# A nanobody against the small subunit of nitrite reductase

The nanobody covered a surface of strands and loops on the small subunit of bacterial nitrite reductase (NADH), where nonpolar side chains lay among polar groups and exposed backbone.

Target sequence: MSNWTKIVALNDIPKLGSRVVRSAKGEIAIFRTGDDRVFALHNACPHKGGPLSQGIVYGDKVACPLHGWKIGLADGNAEEPDEGHTACVAVKLEDGQVYLEL

Starting binder: QVQLVESGGGLVQAGGSLRLSCAASGSTLSILHMGWYRQAPGKQRELVAAINQYGFTIYGDFVKGRFTISRGNAKNTVYLQMNSLSVEDTAVYYCAARDHGSRGPGELYWGQGTQVTVSS

In silico complex, binder last:
């Protein structure tokens, strides 16, 4: 049985933005792209822990607000030449509602 | 409410330069980042450049060093210096600003857009 938790409606996440959720695993940022895809990452840049939720979202990535590392929303990996990884959280969108597997 | 006022668009010959400006006004607690997106007919709106509250800048891949975003002396004012313009840069350029929200980033506000037309 999967542990899907209803978190937030899609329309409560700003386009090209995010919402922060606190969990037992720490802060999670749920991102909404311009074409309404959703992704969830731990809310800390792998470089120096900058809050990814405050980053600039464009395409399928987010630029960390502190030093501009570009983190892929789907895989949590820093774009080359930077090296690093932020943990992803499984996310789904059903009937306008966003779920996380916590 | 945040209002964005853009200026600086117009007609320019290929190889030329334009400088766009945008000022945010109205009641706001803070602006996380400001920048420009552009939209050519039949295409999706795409990021051109943005600058965040810490001064970090980001550019769309197509910019290739030709454009520079900067903050002005006035609070919540940004400029886009556009050099080496080509016909492919013809589009409506929209200023955008993200305010700070109570549960993460706030709303993304848009200007009315300014037309940039590059003639060959």
């Amino acid at each position: 049985m999967s542990n899907w938790t209803k978190i937030v409606a899609l329309n409560d996440i700003p386009k090209l933005g995010s919402r922060v959720v606190r969990s037992a695993k720490g802060e999670i940022a749920i991102f909404r792209t311009g074409d309404d895809r959703v992704f969830a990452l731990h809310n800390a840049c792998p470089h120096k822990g900058g809050p990814l939720s405050q980053g600039i979202v464009y395409g399928d990535k987010v630029a960390c607000p502190l030093h501009g590392w570009k983190i892929g929303l789907a895989d949590g990996n820093a774009e080359e030449p930077d090296e690093g990884h932020t943990a992803c959280v499984a996310v789904k969108l059903e009937d306008g509602q966003v779920y996380l597997e916590l | 409410q945040v209002q964005l006022v853009e200026s600086g668009g117009g007609l320019v010959q290929a190889g030329g330069s334009l400088r766009l400006s945008c000022a945010a006004s109205g009641s706001t607690l803070s602006i996380l980042h400001m920048g420009w997106y552009r939209q050519a007919p039949g295409k999706q709106r795409e990021l051109v450049a943005a600058i965040n509250q810490y001064g970090f800048t980001i550019y769309g891949d197509f910019v290739k060093g030709r454009f520079t975003i900067s903050r002005g002396n006035a609070k919540n004012t940004v400029y886009l210096q556009m050099n080496s313009l080509s016909v492919e840069d013809t589009a409506v350029y929209y200023c955008a600003a993200r305010d700070h929200g109570s549960r993460g980033p706030g709303e993304l506000y848009w200007g009315q857009g300014t037309q940039v037309t590059v003639s060959s």

All structures and outcomes here came from computed models of the complex, with nothing measured. Numbering is sequential along each chain and follows no antibody scheme.

Initially, the binder's CDR2 lay along the target's Pro65–Gly68 stretch, CDR1 met target Ile56, and CDR3 reached target Lys15–Arg19. Framework residues covered target Leu16 and Tyr58.

## H100S+L108M

H100S+L108M left predicted affinity about where it started. In CDR3, His100 had grazed target Gln54 and Leu108 had rested on target Leu16. Neither replacement kept a steady contact, although binder Asp61 gained a salt bridge to target Lys61. Neither mutation was kept.

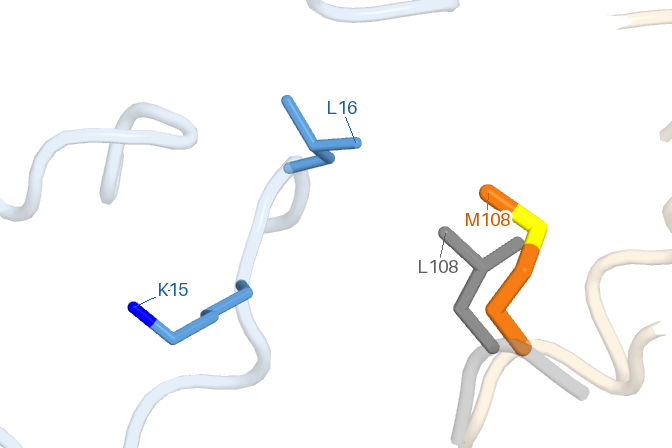
L108M is shown with the old side chain gray, the new one orange, and target Lys15 and Leu16 blue. Each close-up shows one of several predicted models, with close polar atoms joined by dashes; the discussion ignores those that don't recur across predictions.

## R98W

When R98W was made, predicted binding stayed roughly level. CDR3's Arg98 had hydrogen-bonded to the backbone of target Lys15 and Leu16, whereas tryptophan leaned on target Ile56. The pose shifted, and binder Tyr54 left target Pro65 and Leu66 while binder His33 reached Pro65. Gains and losses may have cancelled, and arginine stayed.

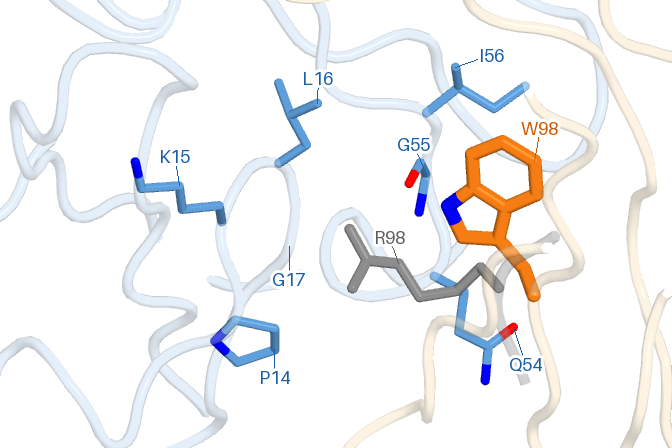
R98W is shown with target Lys15, Leu16 and Ile56.

## G106Q

Computationally, the candidate carrying G106Q bound comparably to the starting design. Gly106 in CDR3 had only brushed target Pro14. Glutamine made a backbone hydrogen bond with target Ser18 and touched target Val20 and Ser53. However, the binder shifted and its Pro105 left target Ser18, perhaps offsetting the gain. The mutation was dropped.

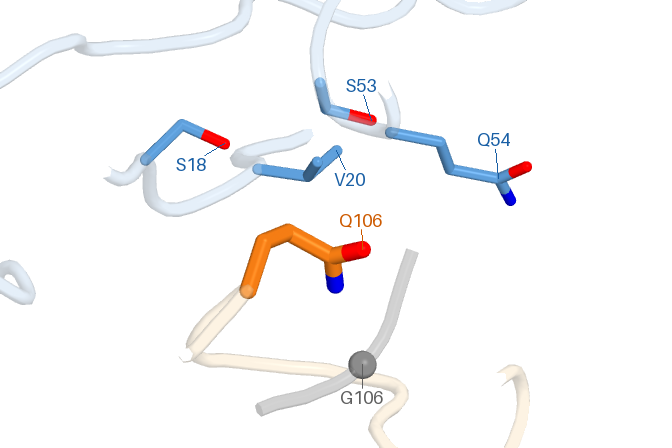
G106Q is shown near target Ser18, Val20 and Ser53, with the old binder laid onto the new pose.

## R98N

The R98N variant was much like the starting design in modelled binding. The shorter side chain exchanged arginine's hydrogen bonds to target Lys15 and Leu16 for one to the backbone of target Gln54, and the pose moved. Arginine thus seemed replaceable, but it was retained.

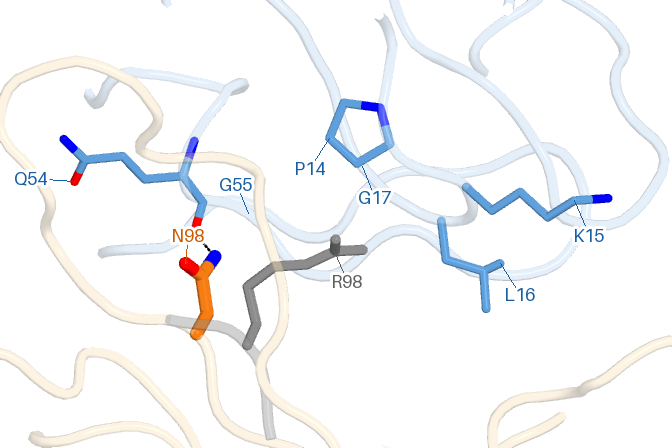
R98N is shown with target Lys15, Leu16 and Gln54.

## N52T

Given N52T, the binder was expected to bind the target better. Threonine preserved this CDR2 position's hydrogen bond to the backbone of target Pro65 and also nestled against that proline. Its hydroxyl and methyl groups plausibly suited a site where polar backbone adjoins a nonpolar ring. Binder Leu47 and Ile58 also gained contacts with target Ile56 and Ala63, respectively. This candidate became the best design so far.

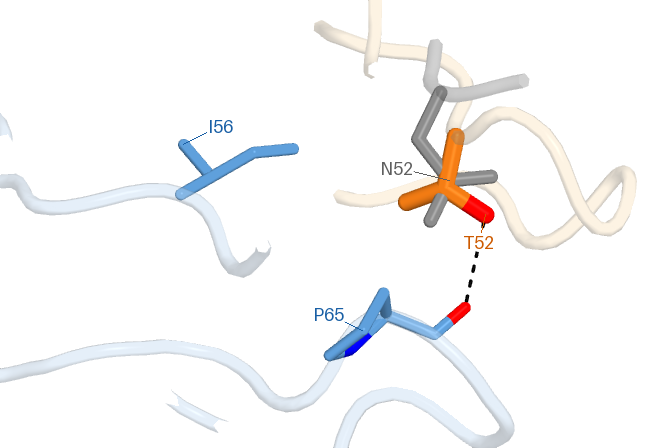
N52T is shown with target Ile56 and Pro65.

## G106V

G106V left predicted affinity essentially as it was. Where glycine had skimmed target Pro14, valine paired its backbone with target Ser18 and touched target Ser53 and Gln54. Binder Gly104 also bonded to target Val20. These contacts did not explain the lack of improvement, and glycine stayed.

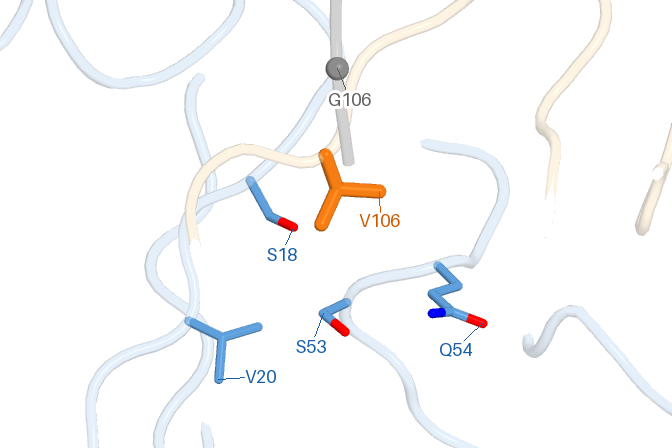
G106V is shown with target Ser18, Ser53 and Gln54.

## L108P

With L108P, predicted binding went up. Leucine by now only grazed target Leu16, and proline lay just as lightly along target Lys15–Gly17. The gains came elsewhere: binder Leu32 met target Pro65, and binder Tyr37 hydrogen-bonded to the backbone of target Val57. Proline restricts backbone motion and may have steadied CDR3 in a useful shape. It was carried forward with N52T.

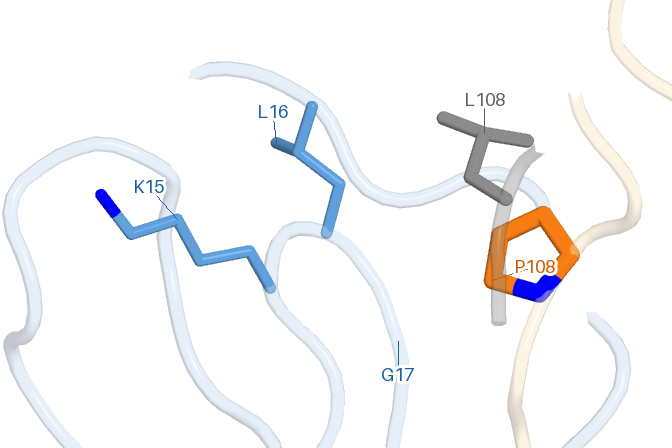
L108P is shown with target Lys15, Leu16 and Gly17.

## H33Y

In the models, the H33Y candidate bound more favorably than the best design so far. CDR1's His33 had hydrogen-bonded to the backbone of target Gln54 and touched target Ile56 and Pro65. Tyrosine instead lay across target Gly55 and Ile56, where its larger ring may have covered nonpolar surface better. The mutation was kept.

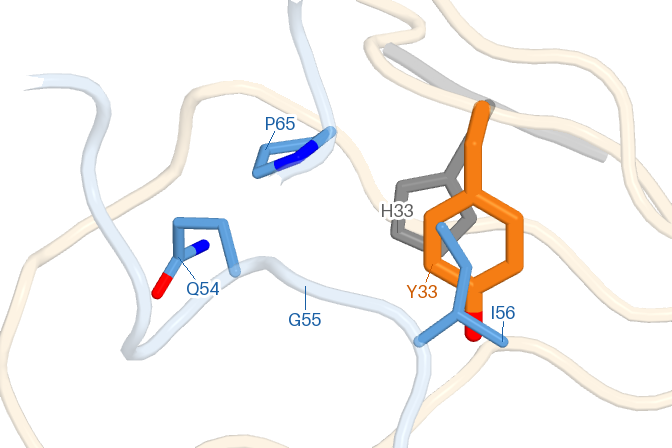
H33Y is shown with target Gln54, Gly55, Ile56 and Pro65.

## T52H

The T52H variant was a weaker predicted binder than the best design so far. There, Thr52 rested against target Pro65 and hydrogen-bonded to the backbone of target Leu66. Histidine bonded to Pro65's backbone but lost the packing, and binder Leu32 left target Gln54 and Pro65. The ring may have fitted this loop less closely, and threonine stayed.

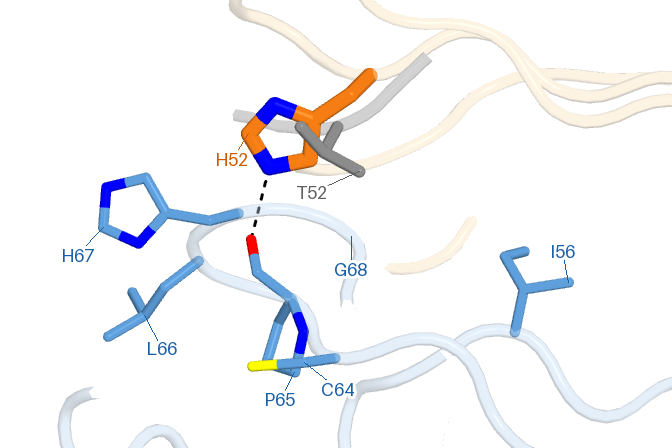
T52H is shown with target Pro65 and Leu66.

## T52N

Given the reversion T52N, the binder was expected to bind far worse. Asparagine hydrogen-bonded to the backbone of target Pro65 and Leu66 but lacked threonine's nonpolar contact, and binder Leu32 and Gln53 lost their holds on Pro65. Hydrogen bonding apparently could not replace a close fit. The reversion was discarded.

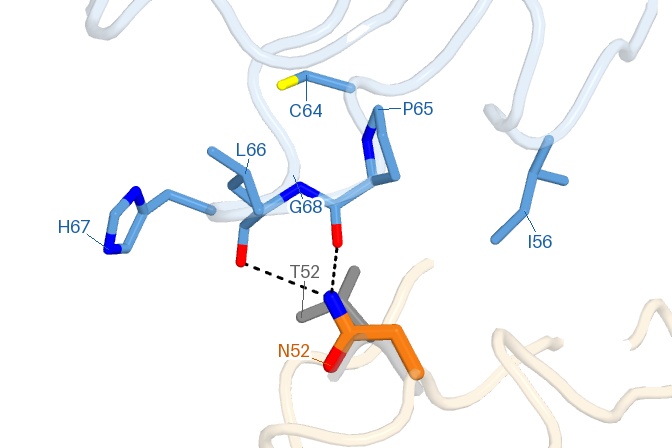
T52N is shown with target Pro65, Leu66 and His67.

## T52F

T52F greatly weakened predicted affinity. Phenylalanine touched target Ile56, Pro65 and Gly68 but could not supply threonine's hydrogen bond. Binder Ala50 lost target Ile56 and binder Leu32 again lost target Pro65, suggesting that the bulky ring displaced its neighbors. Threonine was retained, the only residue tried here that both packed and hydrogen-bonded.

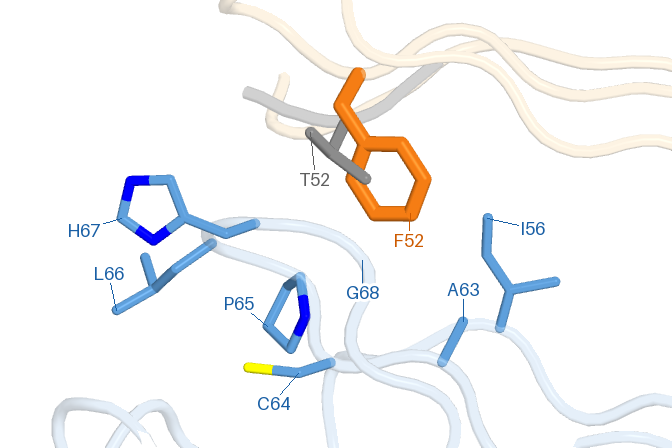
T52F is shown with target Ile56, Pro65 and Gly68.

## P105I

When P105I was made, computed binding hardly moved. This CDR3 position traded contact with target Arg19 for target Pro14. Binder Gly104 gained a backbone hydrogen bond with target Val20, while binder Gln53 lost one with target Pro65. The exchange appeared even, and the candidate was set aside.

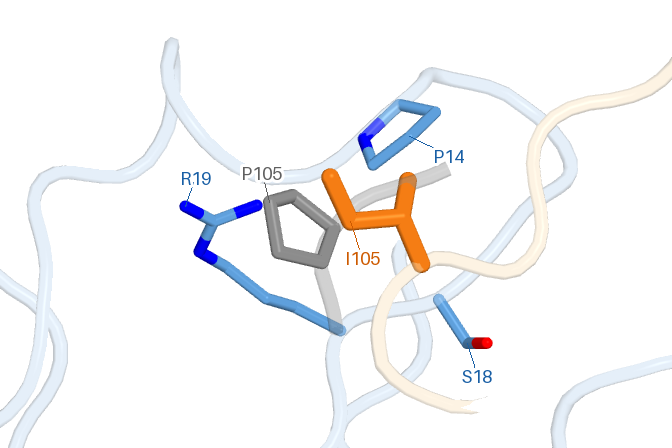
P105I is shown with target Pro14, Ser18 and Arg19.

## G106N

Computationally, the G106N candidate bound comparably to the best design so far. Glycine had lightly touched target Pro14, Gly17 and Ser18, whereas asparagine hydrogen-bonded to target Ser18 and Gln54. Binder Arg98 lost its bond to target Ser53. Like glutamine and valine, asparagine added contacts without predicted benefit and was not kept.

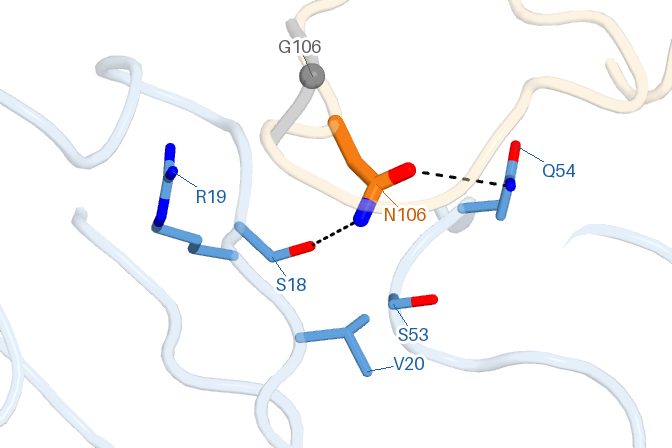
G106N is shown with target Ser18, Ser53 and Gln54.

## P108S

The P108S variant was a far weaker predicted binder than the best design so far. Serine brushed target Pro14 instead of Lys15–Gly17, while the binder's Leu32 and Thr52 lost their packing against target Pro65. These distant losses supported the inference that proline helped seat the whole binder, and it stayed.

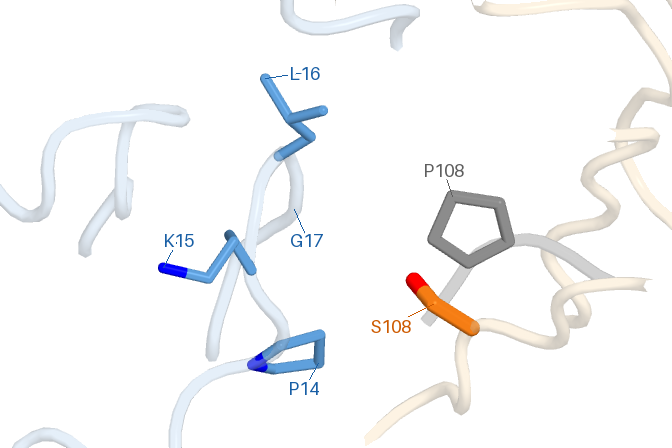
P108S is shown with target Pro14 through Gly17.

## Y33R

Given Y33R, the binder was expected to bind far worse. Tyrosine had covered target Gly55 and Ile56, but with arginine the binder could not be placed reliably, so no new contacts could be read. A charge beside nonpolar Ile56 may have been costly. Tyrosine was retained.

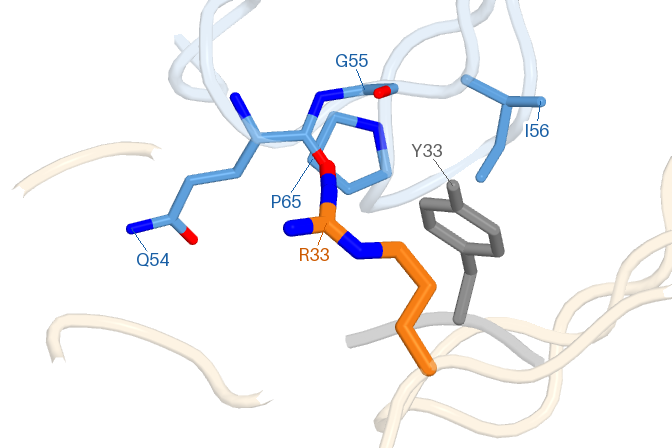
Y33R is shown with target Gly55 and Ile56.

## A50L

A50L sharply weakened predicted affinity. The methyl group of CDR2's Ala50 had sat against target Ile56, and leucine yielded no trustworthy arrangement of the complex. Since both residues are nonpolar, lack of room was a plausible cause. Alanine stayed.

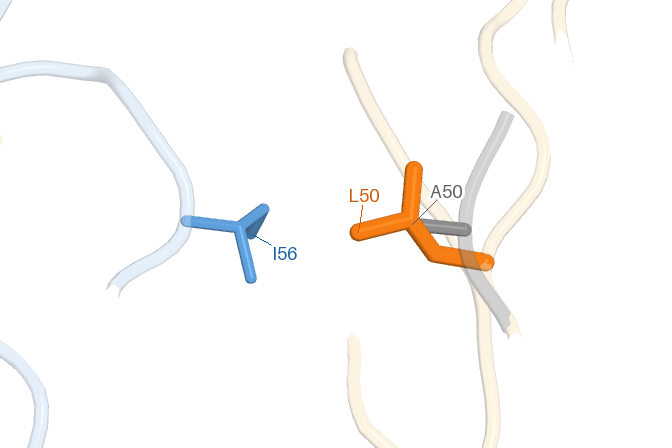
A50L is shown with target Ile56.

## G104E+P105I

With G104E+P105I, predicted binding went up. In CDR3, Gly104 had made no lasting contact, whereas Glu104 paired its backbone with target Val20. Ile105 kept proline's contact with target Arg19, added target Pro14, and bonded through its backbone to target Gln54. The neighboring binder backbone gained hydrogen bonds to target Ser18, Ser53 and Gln54, although binder Tyr33 left target Gly55.

P105I alone had made little difference, so G104E probably contributed, either by itself or in partnership with isoleucine. Both mutations were kept.

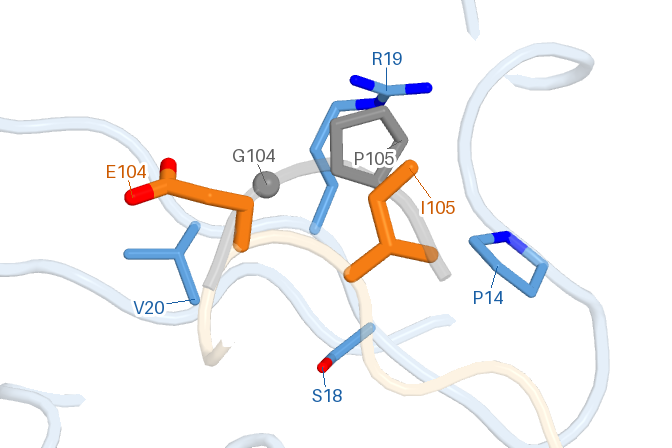
G104E+P105I is shown with target Pro14, Ser18, Arg19 and Val20.

## N52T+L108P+H33Y+G104E+P105I

The best design overall combined these mutations. Its interface was confidently modelled, and its predicted binding was far better than that of the starting design.

Final binder: QVQLVESGGGLVQAGGSLRLSCAASGSTLSILYMGWYRQAPGKQRELVAAITQYGFTIYGDFVKGRFTISRGNAKNTVYLQMNSLSVEDTAVYYCAARDHGSREIGEPYWGQGTQVTVSS

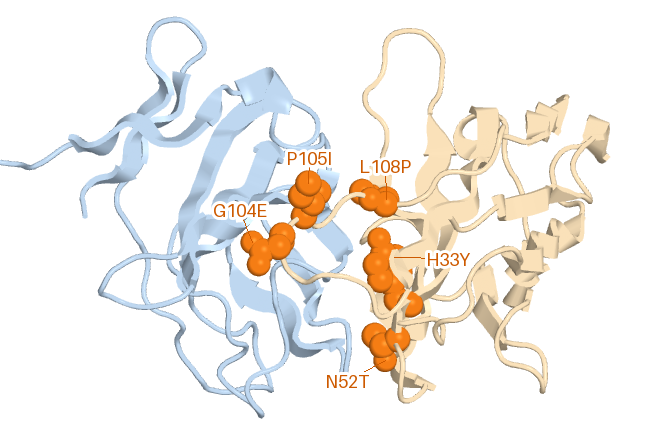
The whole final complex is shown with the target pale blue, the binder pale orange, and side chains that differ from the start as orange spheres.

## What the target wants from a binder

The predictions favored a close fit around target Ile56 and the Pro65–Leu66 loop. On the binder, that meant an aromatic tyrosine at 33, a small alanine at 50, and a compact threonine at 52 that could both pack and hydrogen-bond. Binder Leu32 met target Pro65 in the best design, a contact missing from every weaker candidate that could be placed reliably.

In CDR3, they favored proline at 108, beside target Leu16, probably for its effect on loop shape. They also favored Glu104 with Ile105, which brought backbone pairing with target Ser18 and Val20 and nonpolar contact with target Pro14. Binder positions 98 and 106 accepted varied side chains without predicted gain.

The models disfavored arginine at binder position 33, leucine at 50, histidine, asparagine or phenylalanine at 52, and serine at 108. Added local contacts were a poor guide by themselves, especially when they came at the expense of the fit around target Ile56 and Pro65.